The target was an I78 family peptidase inhibitor from Pseudomonadaceae.

Target sequence: MSKPRCVVLLFVALFLAGCQWDPAATEAAGNMCDSQHVQHLLGRIATPQLLEQARELAGAQSARLLRPDQVVTLEHDSRRLNVHTDKDLKIQRLTCG

Starting antibody Fv, with heavy (H:) and light (L:) chains each numbered sequentially: VH: QVQLQESGPGLVKPSETLSLTCTVSGFSSSTLYIHWVRQAPGKGLEWLGVIDSEGAAYYNTPFTSRLTISVDTSKNQFSLKLSSVTAADTAVYYCARMFNSALDHWGQGTLVTVSS VL: EIVLTQSPDFQSVTPKEKVTITCRASQSVDILLHWYQQKPDQSPKLLIKHASTLQSGIPSRFSGSGSGTDFTLTINSLEAEDAATYYCQQTYDLPTTFGQGTKLEIK

All structures were predicted, and every statement about binding was computed from them rather than measured.

The first candidate changed H:phenylalanine 99 to valine in CDR-H3, where the aromatic ring lay against target Arg55. The mutation was computed to be unfavorable, and the starting design remained the template. No reliable binding pose emerged. A short, branched side chain probably could not replace the broad face that a ring offers to arginine.

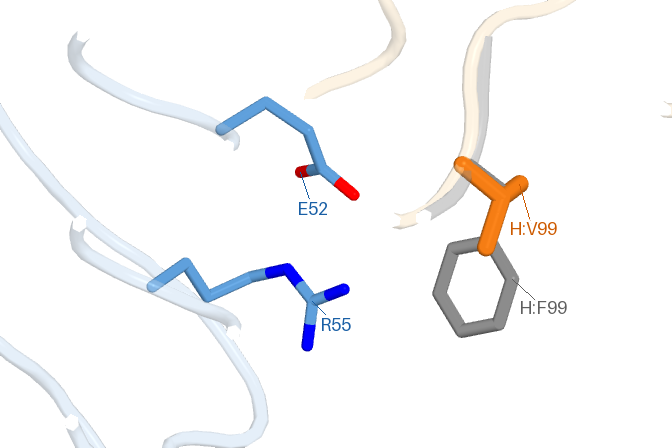
H:phenylalanine 99 to valine on the template's pose, with the old side chain gray, the new one orange, and target Glu52 and Arg55 blue. Throughout, dashed lines are the polar contacts of just the one model drawn; the text counts only contacts that most of the models share.

In CDR-L3, L:threonine 91 to arginine replaced a residue that formed a backbone hydrogen bond with target Gln53. The modelled interaction got weaker, and the mutation was dropped. The antibody could not be placed with confidence. Although arginine keeps the same backbone groups, its long, charged side chain may have been hard to accommodate.

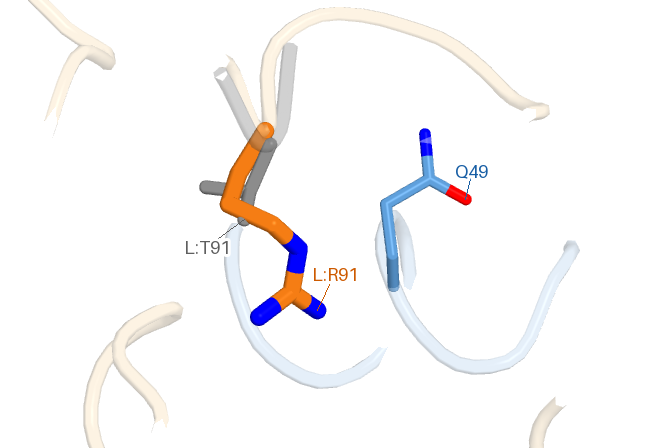
L:threonine 91 to arginine, overlaid on the template's pose beside target Gln49.

The next candidate combined H:phenylalanine 99 to glycine with L:leucine 32 to phenylalanine in CDR-L1. The original residues touched target Arg55 and Gln53, respectively. The pair gave a predicted loss and was not kept. Its pose was uncertain. Removal of the H:Phe99 ring was a plausible cause, given the valine result, but the two mutations were not tested separately.

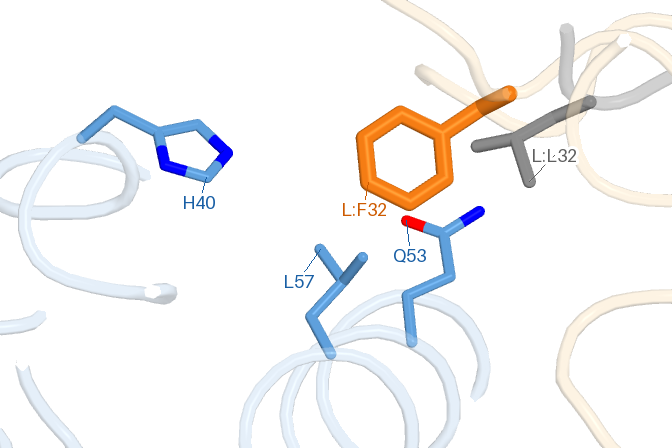
L:leucine 32 to phenylalanine, with target His40, Gln53 and Leu57.

Mutation of H:serine 101 to arginine altered a CDR-H3 residue that was hydrogen-bonded to target Glu56. It was predicted to be damaging, so serine stayed. No dependable complex was obtained. Arginine could in principle pair with glutamate, but a small hydroxyl group probably fitted better this close to the target helix.

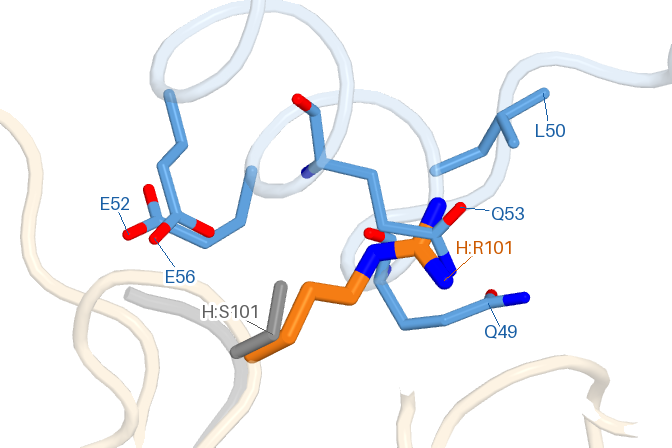
H:serine 101 to arginine on the template's pose, near target Gln49, Glu52, Gln53 and Glu56.

In CDR-H1, H:threonine 31 to asparagine changed a residue that formed a hydrogen bond to the backbone of target Ala63. This was computed to be favorable, and the candidate became the template. H:Asn31 kept the hydrogen bond and also packed against Ala63. Its amide reaches farther than the threonine hydroxyl, which may have allowed a closer fit to the target strand.

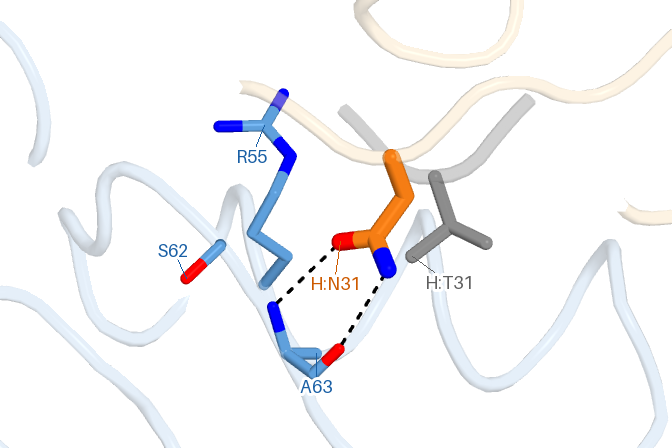
H:threonine 31 to asparagine, with target Arg55, Ser62 and Ala63.

On this template, L:tyrosine 92 to asparagine replaced a CDR-L3 residue with a backbone hydrogen bond to target Gln53. A large predicted loss followed, and tyrosine was retained. The candidate had no well-defined pose. A backbone bond does not itself require a ring, so the tyrosine may have mattered by supporting the shape of the loop.

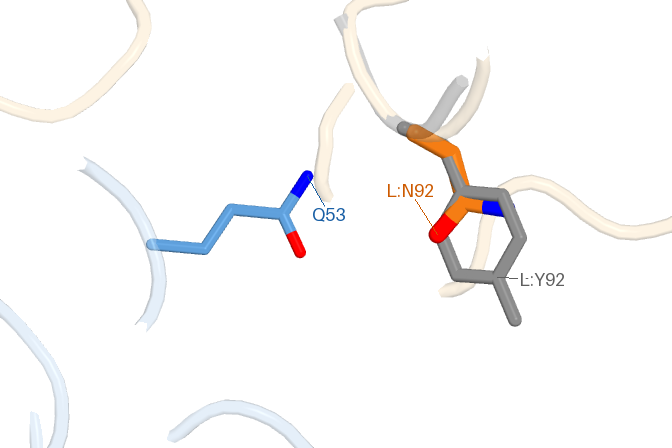
L:tyrosine 92 to asparagine, overlaid on the template's pose beside target Gln53.

At the adjacent position, L:aspartate 93 to tyrosine removed an acidic side chain that had no consistent target contact in the template. The modelled interaction got much weaker, and the template was unchanged. No reliable pose was found, and the template's contacts did not explain the result. The aspartate had formed a salt bridge with target Arg44 in the starting design, so its charge may still have contributed.

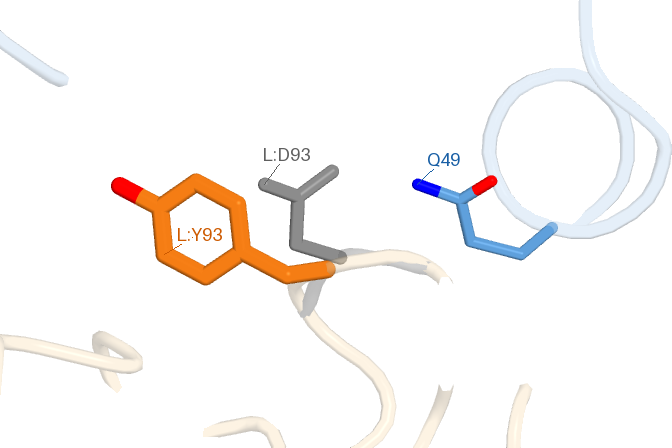
L:aspartate 93 to tyrosine on the template's pose, with target Gln49.

Another candidate paired H:tyrosine 58 to threonine in CDR-H2 with L:tyrosine 92 to threonine. H:Tyr58 rested against target Thr47 and Pro48, while L:Tyr92 made its backbone bond to target Gln53. The combination was computed to be strongly unfavorable and was discarded. Its binding mode was unresolved. Losing two rings could have reduced both packing and loop support, although neither mutation could be blamed individually.

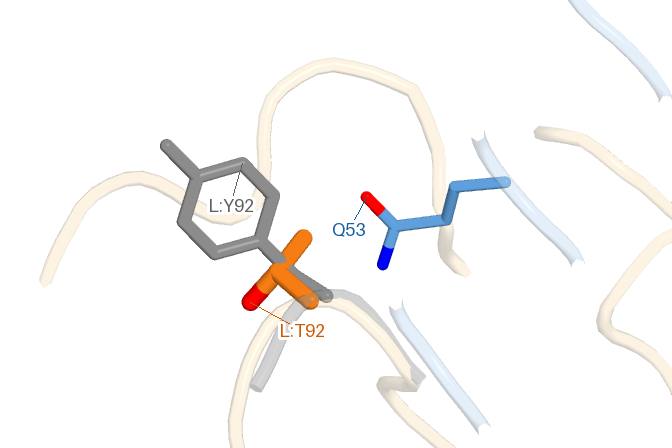
L:tyrosine 92 to threonine, overlaid on the template's pose beside target Gln53.

In CDR-H2, H:alanine 56 to isoleucine enlarged a residue that only grazed target Pro48. The mutation was predicted to be tolerated, with no clear benefit, and was not carried forward. H:Ile56 packed against target Pro48 and Leu65, while H:Tyr58 lost its contact with Pro48. The added hydrophobic contact may simply have offset what was displaced.

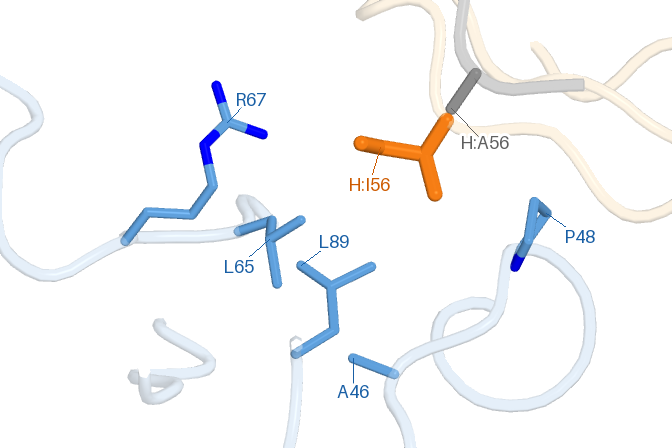
H:alanine 56 to isoleucine, with target Ala46, Pro48, Leu65, Arg67 and Leu89.

Mutation of L:aspartate 93 to asparagine neutralized the CDR-L3 residue that lacked a stable target partner. It was predicted to be severely damaging, and aspartate was kept. The complex could not be modelled with confidence. Because asparagine is nearly the same size as aspartate, this result and the tyrosine substitution together suggested a need for negative charge, whether for attraction to the target or for loop structure.

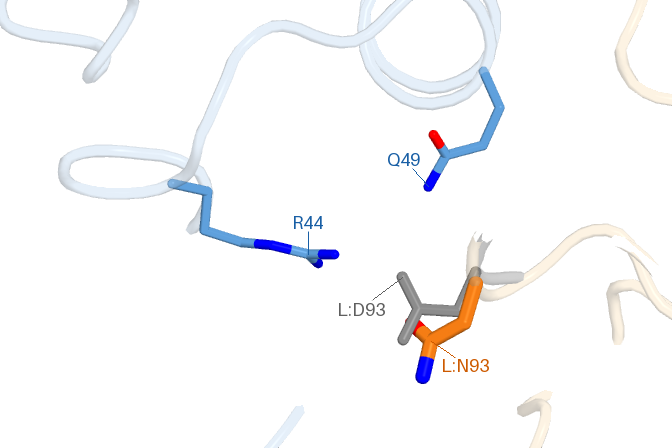
L:aspartate 93 to asparagine on the template's pose, with target Arg44 and Gln49.

Changing H:phenylalanine 99 to tyrosine added a hydroxyl to the ring that contacted target Arg55. The result was a large predicted loss, leaving the template as it was. No trustworthy pose was obtained. Taken with the valine and glycine candidates, this suggested that the site suited a nonpolar ring and had little tolerance for a polar group at its tip.

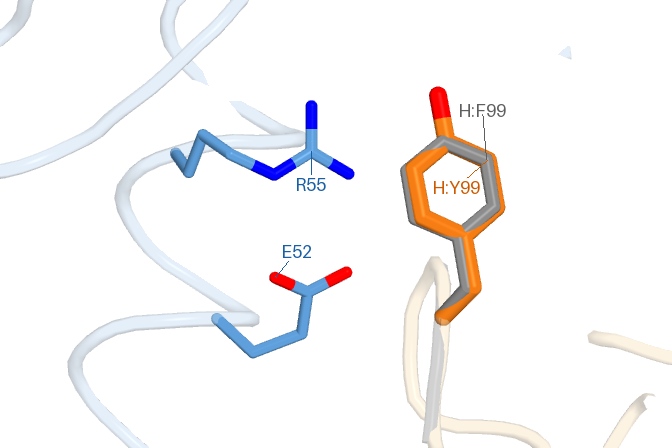
H:phenylalanine 99 to tyrosine on the template's pose, with target Glu52 and Arg55.

The following candidate changed H:alanine 56 to leucine, again replacing the methyl group that lightly touched target Pro48. The modelled interaction got much stronger, and this became the template, with H:Asn31 retained. H:Leu56 lay against target Thr47 and Pro48, both of which H:Tyr58 ceased to contact, and H:Tyr33 gained packing with target Leu51. Leucine branches farther from the backbone than isoleucine, so shape, more than hydrophobicity alone, probably explained their different outcomes.

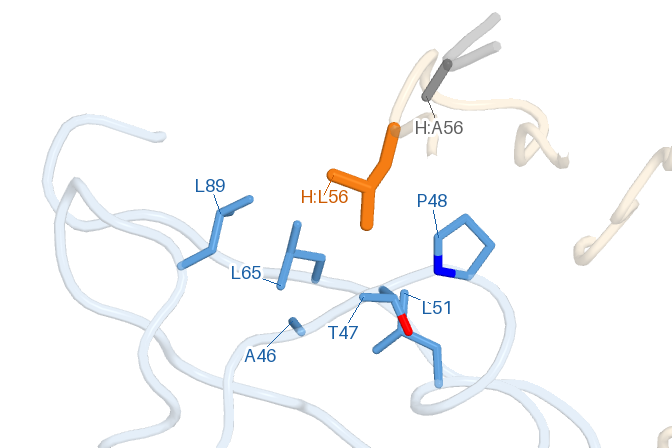
H:alanine 56 to leucine, with target Ala46, Thr47, Pro48, Leu51, Leu65 and Leu89.

Two mutations were then made together: L:leucine 32 to tryptophan and L:leucine 94 to aspartate. In the template, L:Leu32 made only marginal contact with target Gln53, and L:Leu94 in CDR-L3 packed against target Thr47 and Gln49. The pair was predicted to be advantageous, and both entered the template. L:Trp32 covered target Gln53, Glu56 and Leu57, while L:Asp94 kept the earlier packing and added a hydrogen bond to Thr47. Elsewhere, H:Leu56 reached target Leu65, H:Tyr58 regained target Thr47, and L:Asp93 formed a salt bridge with target Arg44. Wider coverage of the helix or the new polar contact could have helped, but neither mutation was tested alone.

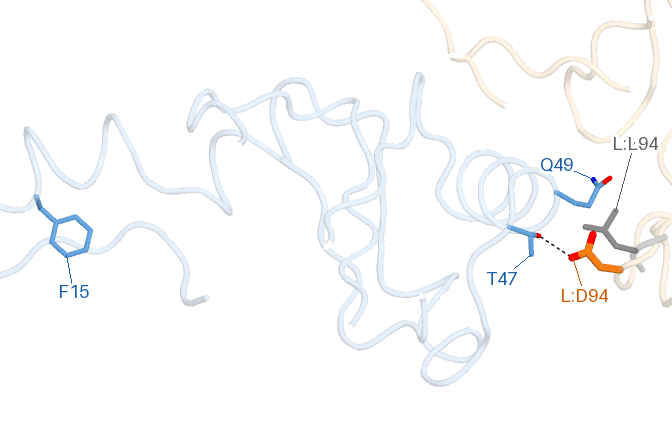
L:leucine 94 to aspartate, with target Phe15, Thr47 and Gln49.

In CDR-H1, H:tyrosine 33 to tryptophan enlarged a ring that sat against target Pro48 and Glu52. This was computed to be highly unfavorable and was not adopted. H:Trp33 touched target Pro48 and Leu51 but no longer Glu52. Although H:Ser101 gained a backbone hydrogen bond to Glu52, H:Leu56 lost its contacts with target Thr47, Pro48 and Leu65. The bulkier indole appeared to shift the target away from that leucine.

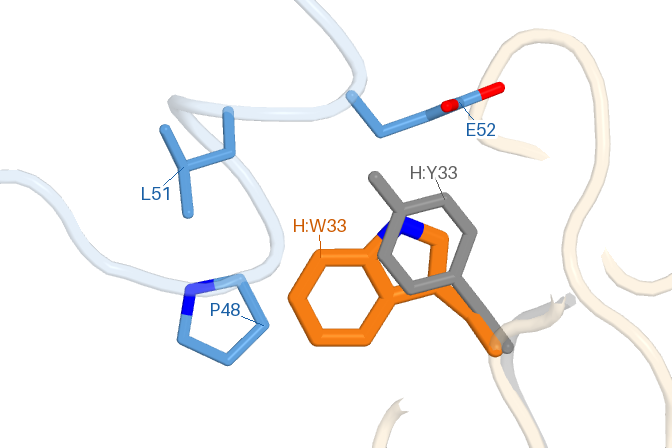
H:tyrosine 33 to tryptophan, with the template overlaid on the new pose near target Pro48, Leu51 and Glu52.

Mutation of L:tryptophan 32 to methionine replaced the ring spanning target Gln53, Glu56 and Leu57 with a flexible chain. The modelled interaction was essentially unchanged, and the template kept tryptophan. L:Met32 contacted only Gln53. The contact of H:Leu56 with target Leu65 and the salt bridge of L:Asp93 with target Arg44 also disappeared. These contacts and the wider reach of tryptophan therefore seemed dispensable, and the sensitivity of L:Asp93 probably did not rest on that salt bridge alone.

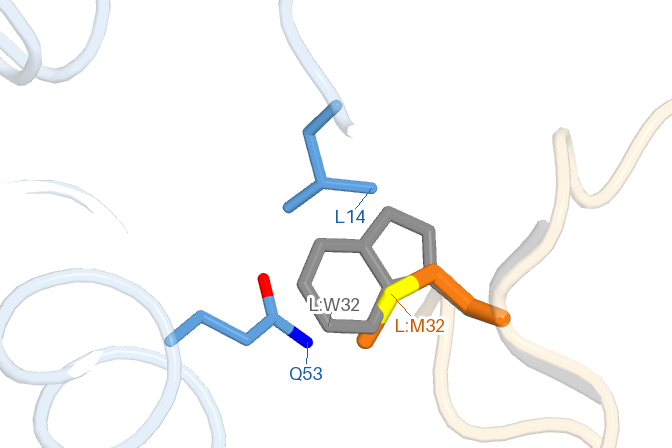
L:tryptophan 32 to methionine, with the template overlaid on the new pose near target Leu14 and Gln53.

In CDR-H2, H:valine 50 to alanine shortened a side chain that packed against target Pro48. It produced a large predicted loss, and valine stayed. H:Ala50 still touched Pro48, so the contacts alone did not account for the outcome. Removing two methyl groups may have loosened the packing around the proline or within the antibody.

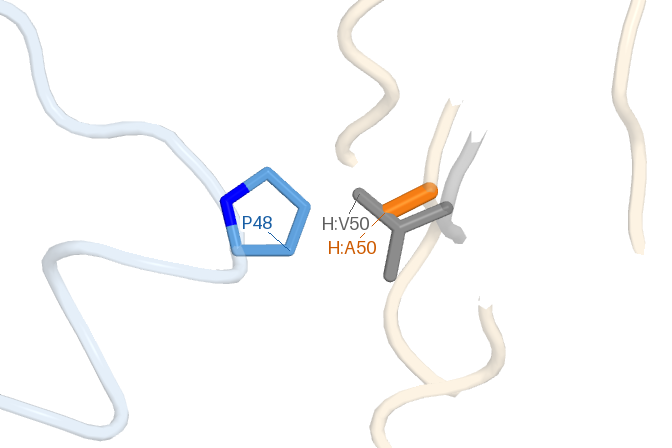
H:valine 50 to alanine, beside target Pro48.

The best design overall carried H:threonine 31 to asparagine, H:alanine 56 to leucine, L:leucine 32 to tryptophan and L:leucine 94 to aspartate. Its modelled interaction was much stronger than that of the starting design, and its interface was predicted with confidence.

Final sequence: VH: QVQLQESGPGLVKPSETLSLTCTVSGFSSSNLYIHWVRQAPGKGLEWLGVIDSEGLAYYNTPFTSRLTISVDTSKNQFSLKLSSVTAADTAVYYCARMFNSALDHWGQGTLVTVSS VL: EIVLTQSPDFQSVTPKEKVTITCRASQSVDIWLHWYQQKPDQSPKLLIKHASTLQSGIPSRFSGSGSGTDFTLTINSLEAEDAATYYCQQTYDDPTTFGQGTKLEIK

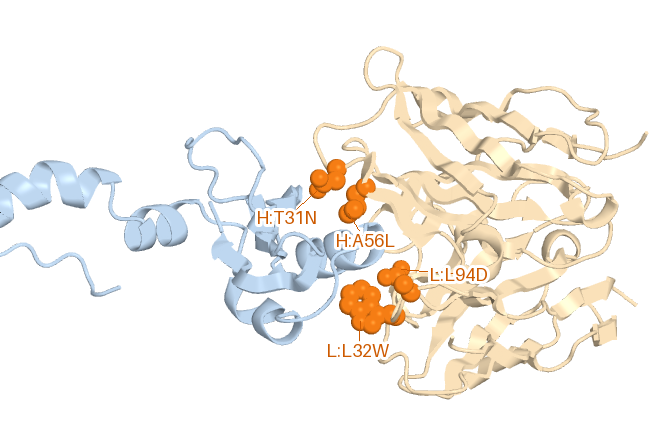
The whole final complex, with the target pale blue, the antibody pale orange and the side chains that differ from the start as orange spheres.

The predictions favored closely fitted packing around target Thr47 and Pro48, supplied by H:Tyr33, H:Val50, H:Leu56 and H:Tyr58. Size and shape appeared decisive there, with leucine preferred over alanine or isoleucine at H:56. Along the target helix, the favored design used compact polar residues: H:Asn100 bonded to target Glu52 and Arg55, H:Ser101 and L:His50 to Glu56, and L:Thr91 to Gln53. H:Met98 added packing against target Glu52, and either tryptophan or methionine served at L:32. An amide at H:31 suited the backbone of target Ala63. Aspartates at L:93 and L:94 faced target Arg44 and Thr47, although L:Asp94 was supported only as part of a pair.

The predictions also favored keeping H:Phe99 and L:Tyr92, even though neither showed a steady target contact in the final model. They weighed against removing those rings, adding a hydroxyl at H:99, neutralizing L:Asp93, placing arginine at H:101 or L:91, enlarging H:Tyr33 or shortening H:Val50.